Interviewer: The target is a NadR/Ttd14 AAA domain-containing protein from Solidesulfovibrio, possibly a single domain of it, and the binder is a 116-residue nanobody.

The target sequence is: MTADELQEAIWRVDGIRVVIFTDAVTPLPFNEAWSDAFPGDRTVAEYRQARLRQLTDAGIGYAILDGTFEAPSNRIVLQALRASYKQNGAFG

The starting nanobody is: QVQLQESGGGLVQPGGSLRLSCAASGDYRSIVVVGWYRQSPGKQRELVATIIGRSIGYHVYSVKGRFTISRENAKNAWYLQMNSLKPEDTGVYYCHAKDELFRSSWGQGTQVTVSS

Predicted structure:
Amino acid sequence: MTADELQEAIWRVDGIRVVIFTDAVTPLPFNEAWSDAFPGDRTVAEYRQARLRQLTDAGIGYAILDGTFEAPSNRIVLQALRASYKQNGAFG
Amino acid sequence: QVQLQESGGGLVQPGGSLRLSCAASGDYRSIVVVGWYRQSPGKQRELVATIIGRSIGYHVYSVKGRFTISRENAKNAWYLQMNSLKPEDTGVYYCHAKDELFRSSWGQGTQVTVSS
């Protein structure tokens, strides 16, 4: 799975924009698959631990973007983050 | 579509400072995330700092508050200010950018050597 494929899968399942910093051709050490969106009442910090930890464990850099192309606070809930995309139209 | 060029590397004594620059050319107006990575001999490339957005710098990763990433708003340039340098900071430093379409670009790297 490449960085581009994972970014699109996260968008499709979780509705979160994640930008992954790695070579485009290097396969990621990422083997989890989810069918349900991460709960909207959980924080960005919780989301990082629950679904993005394999990137951190492998030393792969990434960033989460809100609808204004800014880093969200780790303390906001995913419902608020998801709403930012619709308000600004940045990620459709 | 974006070309990145790092500069500002060199040889410095422990405790010294360097400022790395990353200059973008081409379609740089759409860049939304910039990161600095370093690679030490025999190791994988690791994240050092990132800046997200156009006007306010956040960094997800910093080296114990010694490094600061920044953007020059009037220019297509990003900086890594490295203070209190240590021998373990030695490596090739790469600038990485993603645009609004999530296309990645990497610079060629600039060598930083911290040695007494």

What does the site look like?

Designer: It spans helices, strands and loops, mixing hydrophobic and charged side chains. Every structure and binding outcome here comes from computation, not measurement. Numbering runs sequentially along each chain, without an antibody scheme. Each variant is made from, and compared with, the best design so far, which I call the template.

Interviewer: The starting nanobody has no reliable pose, so its contacts are unknown. What's the effect of changing its Gly35 to Asp in CDR1, Tyr58 to Ile in CDR2 and Phe102 to Pro in CDR3?

Designer: Negative, by prediction. The pose remains uncertain, and I can't single out any one change as the cause.

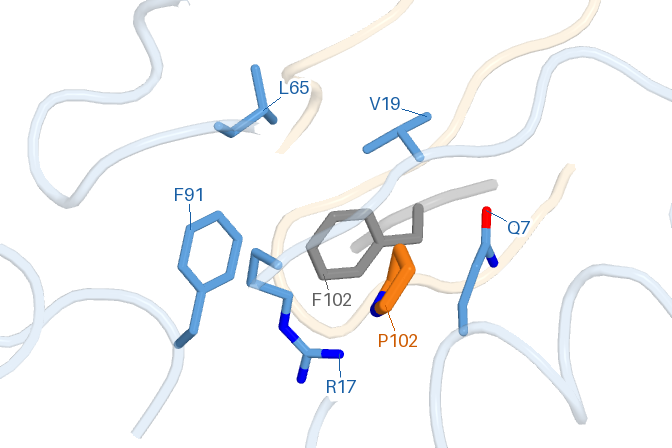
Close-up of Phe102 to Pro, with the old side chain gray, the new one orange, and target Gln7, Arg17, Val19, Leu65 and Phe91 blue. Only one of the repeated predictions is pictured each time, with dashes for its possible hydrogen bonds; the description keeps to bonds found in a majority of the models.

Interviewer: Could Gly53 to Lys in CDR2, with Lys98 to Val and Phe102 to Gln in CDR3, weaken the interaction?

Designer: Yes, it's predicted to weaken it. Neither design has a trustworthy pose, so contacts can't explain why.

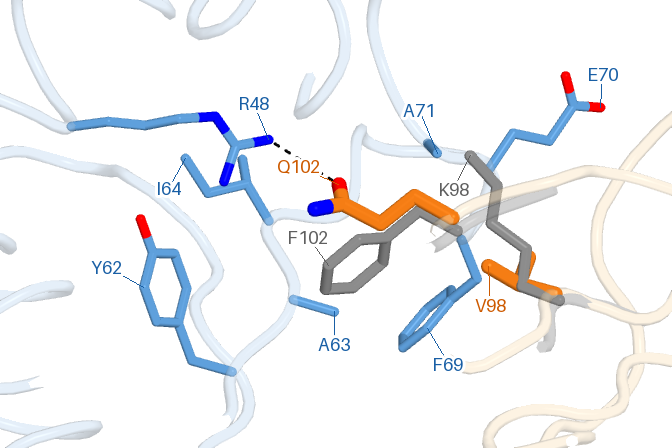
Phe102 to Gln and Lys98 to Val, with the old binder laid onto the new pose and target residues including Tyr62, Phe69 and Glu70.

Interviewer: Should I expect Glu100 to Trp, in CDR3, to boost binding?

Designer: No, expect a decline. Trading an acid for a large aromatic still leaves the nanobody without a settled position.

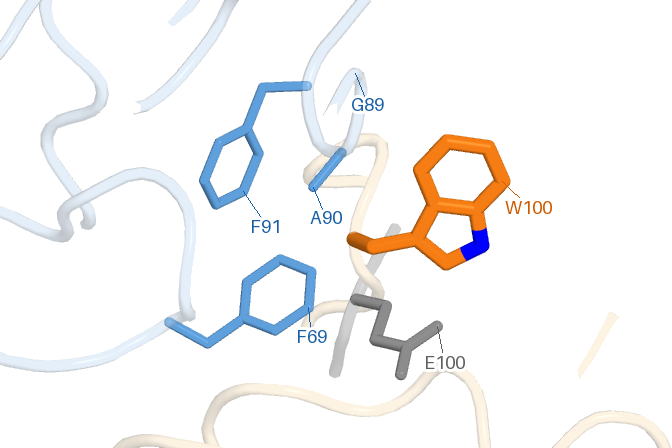
Glu100 to Trp, with target Phe69, Gly89, Ala90 and Phe91.

Interviewer: Is Val32 to Met in CDR1, with Ile52 to Lys in CDR2 and His96 to Leu in CDR3, an upgrade?

Designer: No, it's a predicted downgrade, again with no dependable interface to interpret. The starting design remains the template.

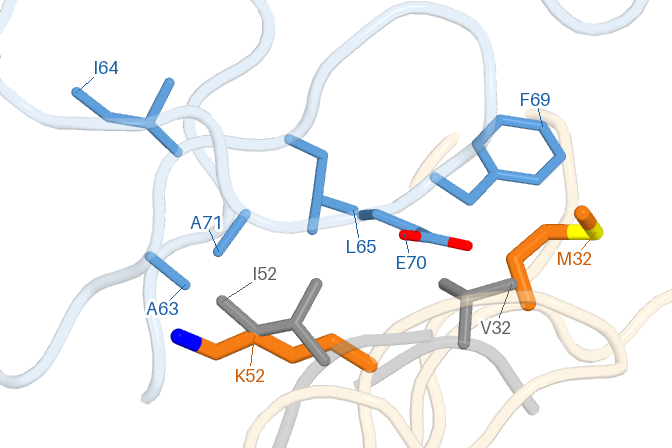
Ile52 to Lys and Val32 to Met, with target residues including Leu65, Phe69 and Glu70.

Interviewer: How does Thr50 to Leu, in CDR2, compare with the template in affinity?

Designer: Thr50 has no contacts I can assign. The variant outperforms the template in predicted affinity and takes its place. There is now a credible pose, with Leu50 against target Phe21. A hydrophobic side chain may help the binder settle on that ring, though this doesn't show that only leucine can sit there.

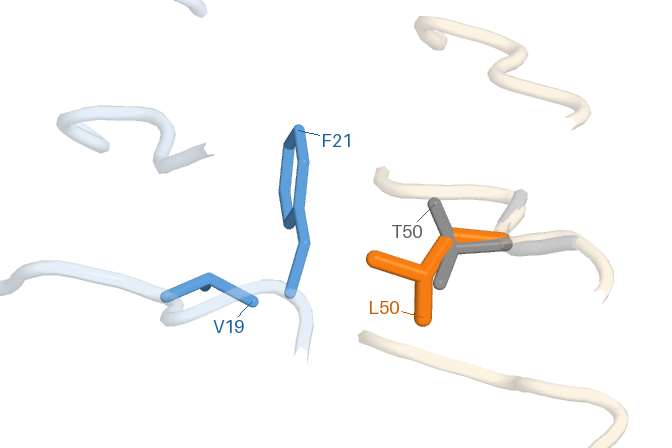
Thr50 to Leu, with the old binder laid onto the new pose beside target Val19 and Phe21.

Interviewer: In this template, Tyr58 only grazes target Glu70. What's the effect of Tyr58 to Gly?

Designer: Neutral, as modelled, so Tyr58 stays. Glycine makes no lasting contact, and the ring probably contributes too little in this pose to be missed.

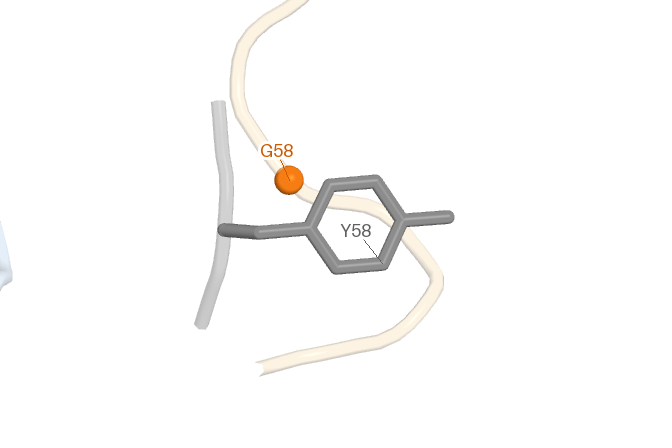
Tyr58 to Gly, with no target residue near enough to draw.

Interviewer: The binder's Lys98 forms a salt bridge with Asp4, on a target helix. Could Lys98 to Arg weaken the interaction?

Designer: Unlikely; it's predicted to strengthen it, and Arg98 is carried forward. The salt bridge to Asp4 remains. Arginine's flat guanidinium group may meet the carboxylate with better geometry than lysine's amine does.

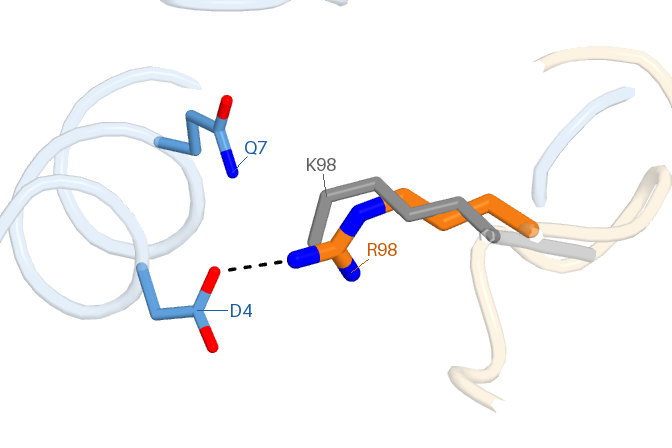
Lys98 to Arg, with target Asp4 and Gln7.

Interviewer: Glu100 rests on target Phe69, and its backbone hydrogen-bonds to that of target Phe91. Should I expect Glu100 to Arg to boost binding?

Designer: Yes, a boost is predicted, and this becomes the template. Arg100 keeps those contacts and adds hydrogen bonds to the backbone of target Asn88 and Gly89. The likely advantage is that its stem can lie along the ring while its tip donates hydrogen bonds to carbonyls, which glutamate cannot do.

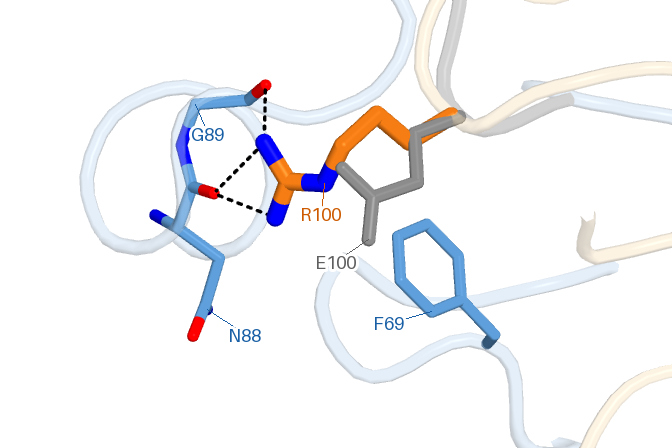
Glu100 to Arg, with target Phe69, Asn88 and Gly89.

Interviewer: Given that Arg100 touches both that ring and the target backbone, is Arg100 to Leu an upgrade?

Designer: No, it's a large predicted downgrade. Leucine retains the Phe69 packing and the backbone bond to Phe91, but loses the bonds to Asn88 and Gly89. Binder Tyr58, which in this template lies against target Phe21, also loses that contact. Hydrophobic packing alone seems insufficient at position 100.

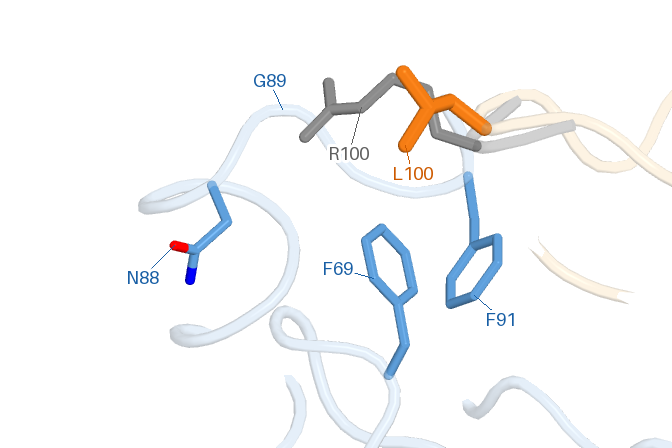
Arg100 to Leu, with target Phe69, Asn88, Gly89 and Phe91.

Interviewer: Leu50 sits on target Phe21, Gly53 brushes target Phe69, and Arg100 has those same partners. How does a variant with Leu50 to Trp, Gly53 to Lys and Arg100 to Gly compare?

Designer: It falls far short of the template in predicted affinity, and the pose becomes unreliable. Losing arginine's hydrogen bonds or crowding the interface could each matter, but their effects can't be separated here.

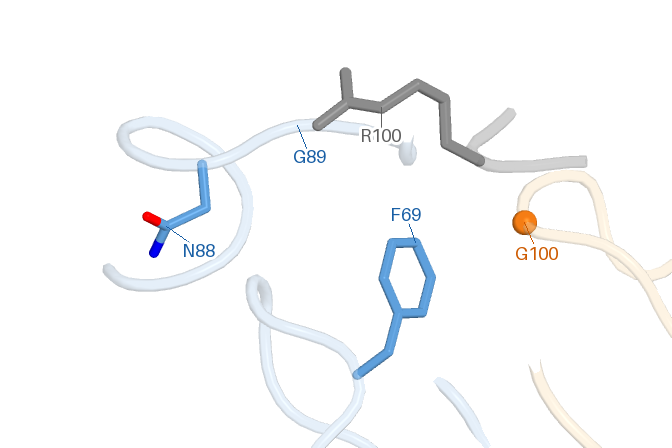
Arg100 to Gly, with target Phe69, Asn88 and Gly89.

Interviewer: Ile52 nestles among target Val19, Phe21 and Leu65. What's the effect of Ile52 to Pro?

Designer: Strongly negative in the prediction. Pro52 reaches only Leu65. Isoleucine's branched side chain probably covers this hydrophobic patch in a way that proline's compact ring can't, and proline may also strain the CDR2 backbone.

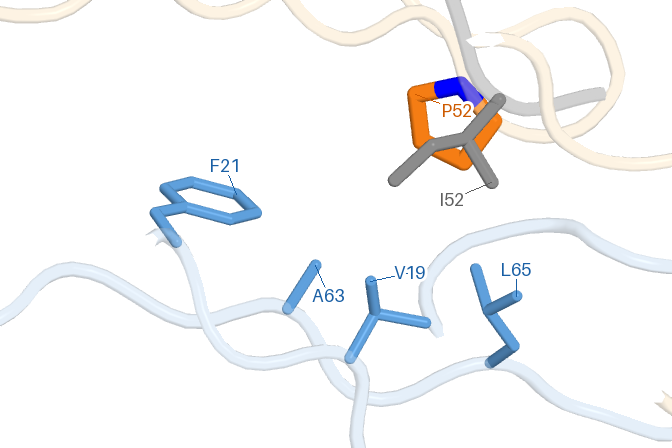
Ile52 to Pro, with target Val19, Phe21, Ala63 and Leu65.

Interviewer: With Tyr58 now leaning on target Phe21, could Tyr58 to Lys weaken the interaction?

Designer: Yes, weaker binding is expected. Lys58 finds no stable partner, and although binder Tyr61 picks up contact with Phe21, that doesn't make up the loss. Set beside the neutral glycine variant, this suggests the tyrosine matters once the pose brings it against Phe21.

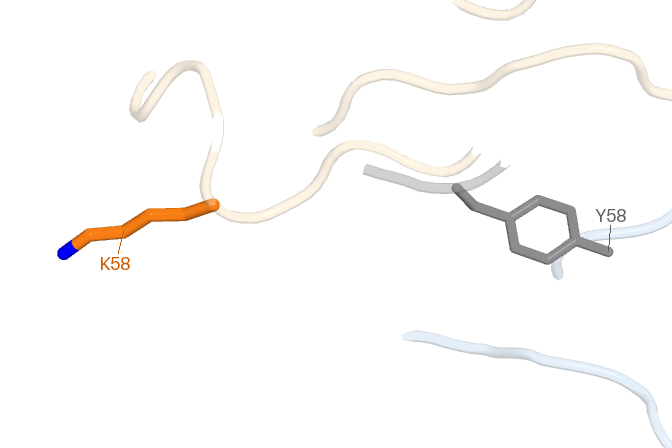
Tyr58 to Lys, with the old binder laid onto the new pose and no target residue near enough to draw.

Interviewer: Val32 touches target Phe69. Should I expect Val32 to Trp to boost binding?

Designer: No, expect a steep decline. Trp32 reaches target Val19, Leu65 and Phe91 as well as Phe69, so the contacts alone don't explain it. Perhaps the bulky indole crowds a surface that other binder residues already use.

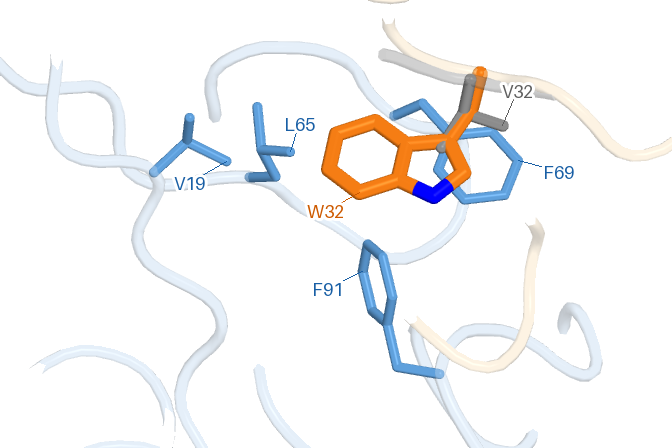
Val32 to Trp, with target Val19, Leu65, Phe69 and Phe91.

Interviewer: Arg98 pairs with target Asp4. Is Arg98 to Gln an upgrade?

Designer: No, it's a major downgrade as computed. Gln98 has no persistent target contact, and binder Phe102 loses its packing against target Gln7. Since lysine and arginine both form the salt bridge and neutral glutamine can't, positive charge is probably what holds this part of CDR3 to the helix.

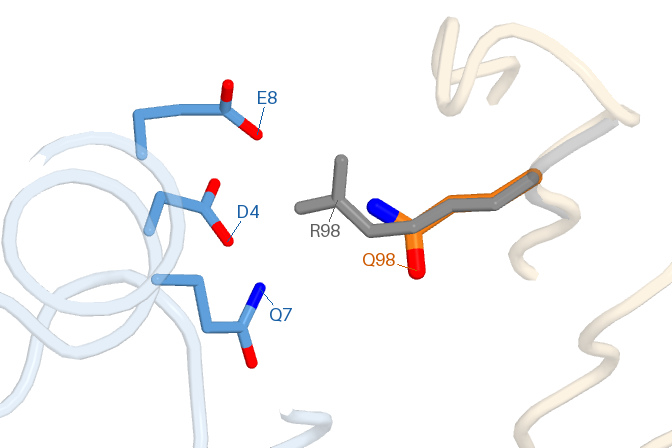
Arg98 to Gln, with target Asp4, Gln7 and Glu8.

Interviewer: Back at Val32, beside target Phe69, how does Val32 to Met alone compare with the template?

Designer: It falls short in predicted affinity. Met32 contacts Phe69 and target Phe91, but binder Ile52 comes away from target Phe21. As with tryptophan, a larger side chain touches more and fares worse, which suggests that room here is limited.

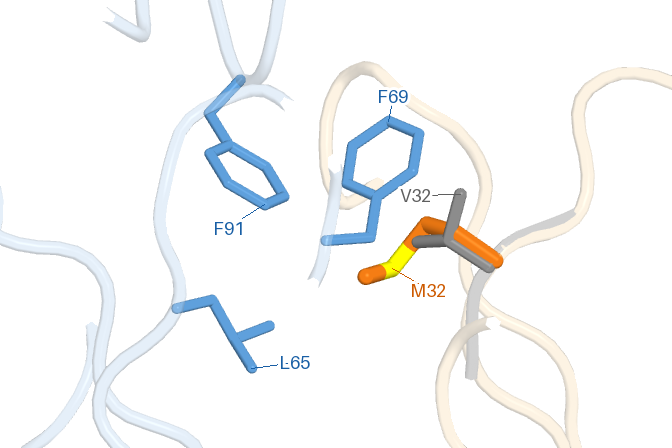
Val32 to Met, with target Leu65, Phe69 and Phe91.

Interviewer: Arg54, in CDR2, uses its backbone to hydrogen-bond with target Glu70. What's the effect of Arg54 to Tyr?

Designer: Sharply negative, by prediction. Tyr54 makes no consistent contact and the pose shifts. The binder also loses the packing of Leu47 on target Thr22 and Ile52 on target Phe21, along with Ser55's hydrogen bond to Glu70. Tyrosine could in principle make the same backbone bond, so arginine's charge may be helping to position the loop near that acid.

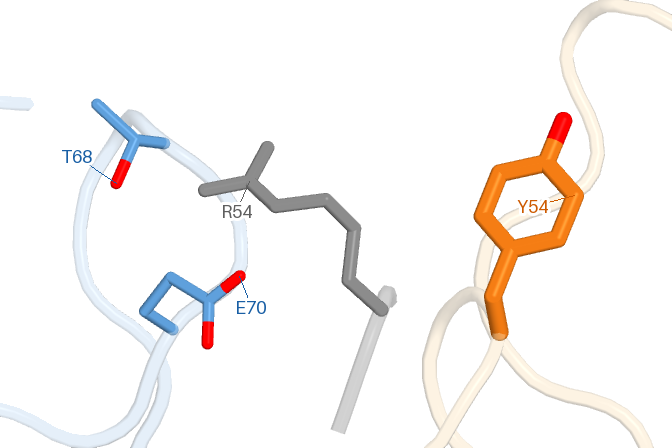
Arg54 to Tyr, with target Thr68 and Glu70.

Interviewer: Val33 in CDR1 skims target Val19, Leu50 rests on target Phe21, and Leu101 in CDR3 lightly touches target Gly89, Phe91 and Gly92. Could Val33 to Ile, Leu50 to Thr and Leu101 to Arg together weaken the interaction?

Designer: Unlikely; they're predicted to strengthen it, and all three enter the template. Ile33 grazes Val19 and target Leu65, Thr50 still meets Phe21, and Arg101 just brushes Phe91 and Gly92. Binder Ile56 gains packing against target Glu70. These modest differences don't clearly explain the gain, and no single change can take the credit. Threonine is the original residue at position 50, so leucine appears dispensable in this setting.

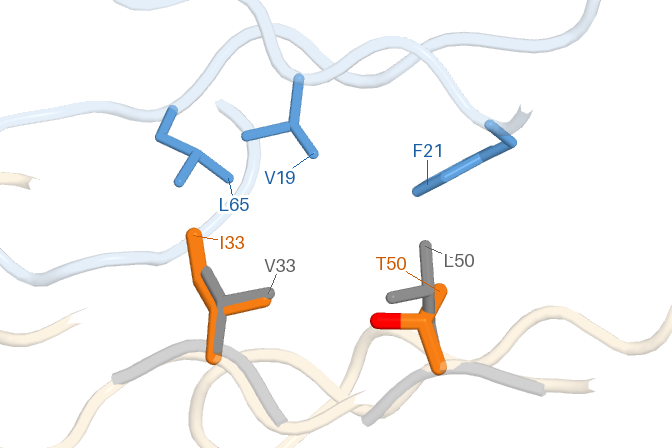
Leu50 to Thr and Val33 to Ile, with target Val19, Phe21 and Leu65.

Interviewer: Phe102 lies among target Gln7, Arg17, Val19 and Phe91. Should I expect Phe102 to Thr to boost binding?

Designer: No, expect a large decline, with no trustworthy pose left. The ring probably anchors CDR3 where the target's helix, strand and terminal loop meet, a space that small, polar threonine would fill poorly.

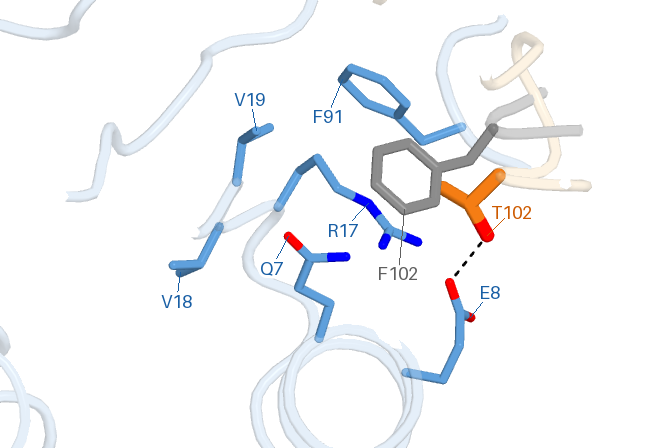
Phe102 to Thr, with target residues including Gln7, Arg17, Val19 and Phe91.

Interviewer: Which design is best overall?

Designer: The one carrying Val33 to Ile, Lys98 to Arg, Glu100 to Arg and Leu101 to Arg, with position 50 back at threonine. Its predicted binding is far better than the starting design's, and its interface is modelled with confidence.

Its sequence is: QVQLQESGGGLVQPGGSLRLSCAASGDYRSIVIVGWYRQSPGKQRELVATIIGRSIGYHVYSVKGRFTISRENAKNAWYLQMNSLKPEDTGVYYCHARDRRFRSSWGQGTQVTVSS

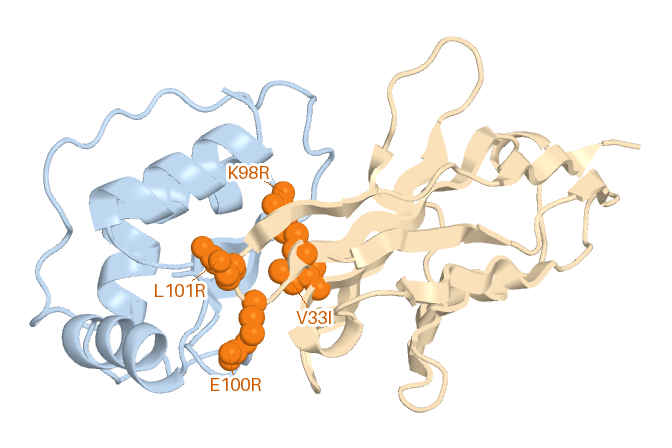
The whole final complex, with the target pale blue, the binder pale orange and the side chains that differ from the start as orange spheres.

Interviewer: What does this target want from a binder?

Designer: The predictions favor a closely fitted hydrophobic center. Binder Ile52 covers target Val19, Phe21 and Leu65, while Thr50, Tyr58 and the framework's Leu47 gather around that same Phe21. Position 32 suits a compact side chain such as valine against target Phe69, and position 102 suits an aromatic ring among target Gln7, Arg17, Val19 and Phe91.

Around that center, they favor arginines with specific partners. In the final model, Arg98 forms a salt bridge with target Asp4, and Arg54 forms one with target Glu70, which binder Ser55 and Ile56 also contact. Arg100 lies on target Phe69 and hydrogen-bonds to the target backbone at Asn88 and Phe91.

They argue against extra bulk at binder position 32, proline at 52, lysine at 58, uncharged replacements for the arginines at 54, 98 and 100, and loss of the ring at 102.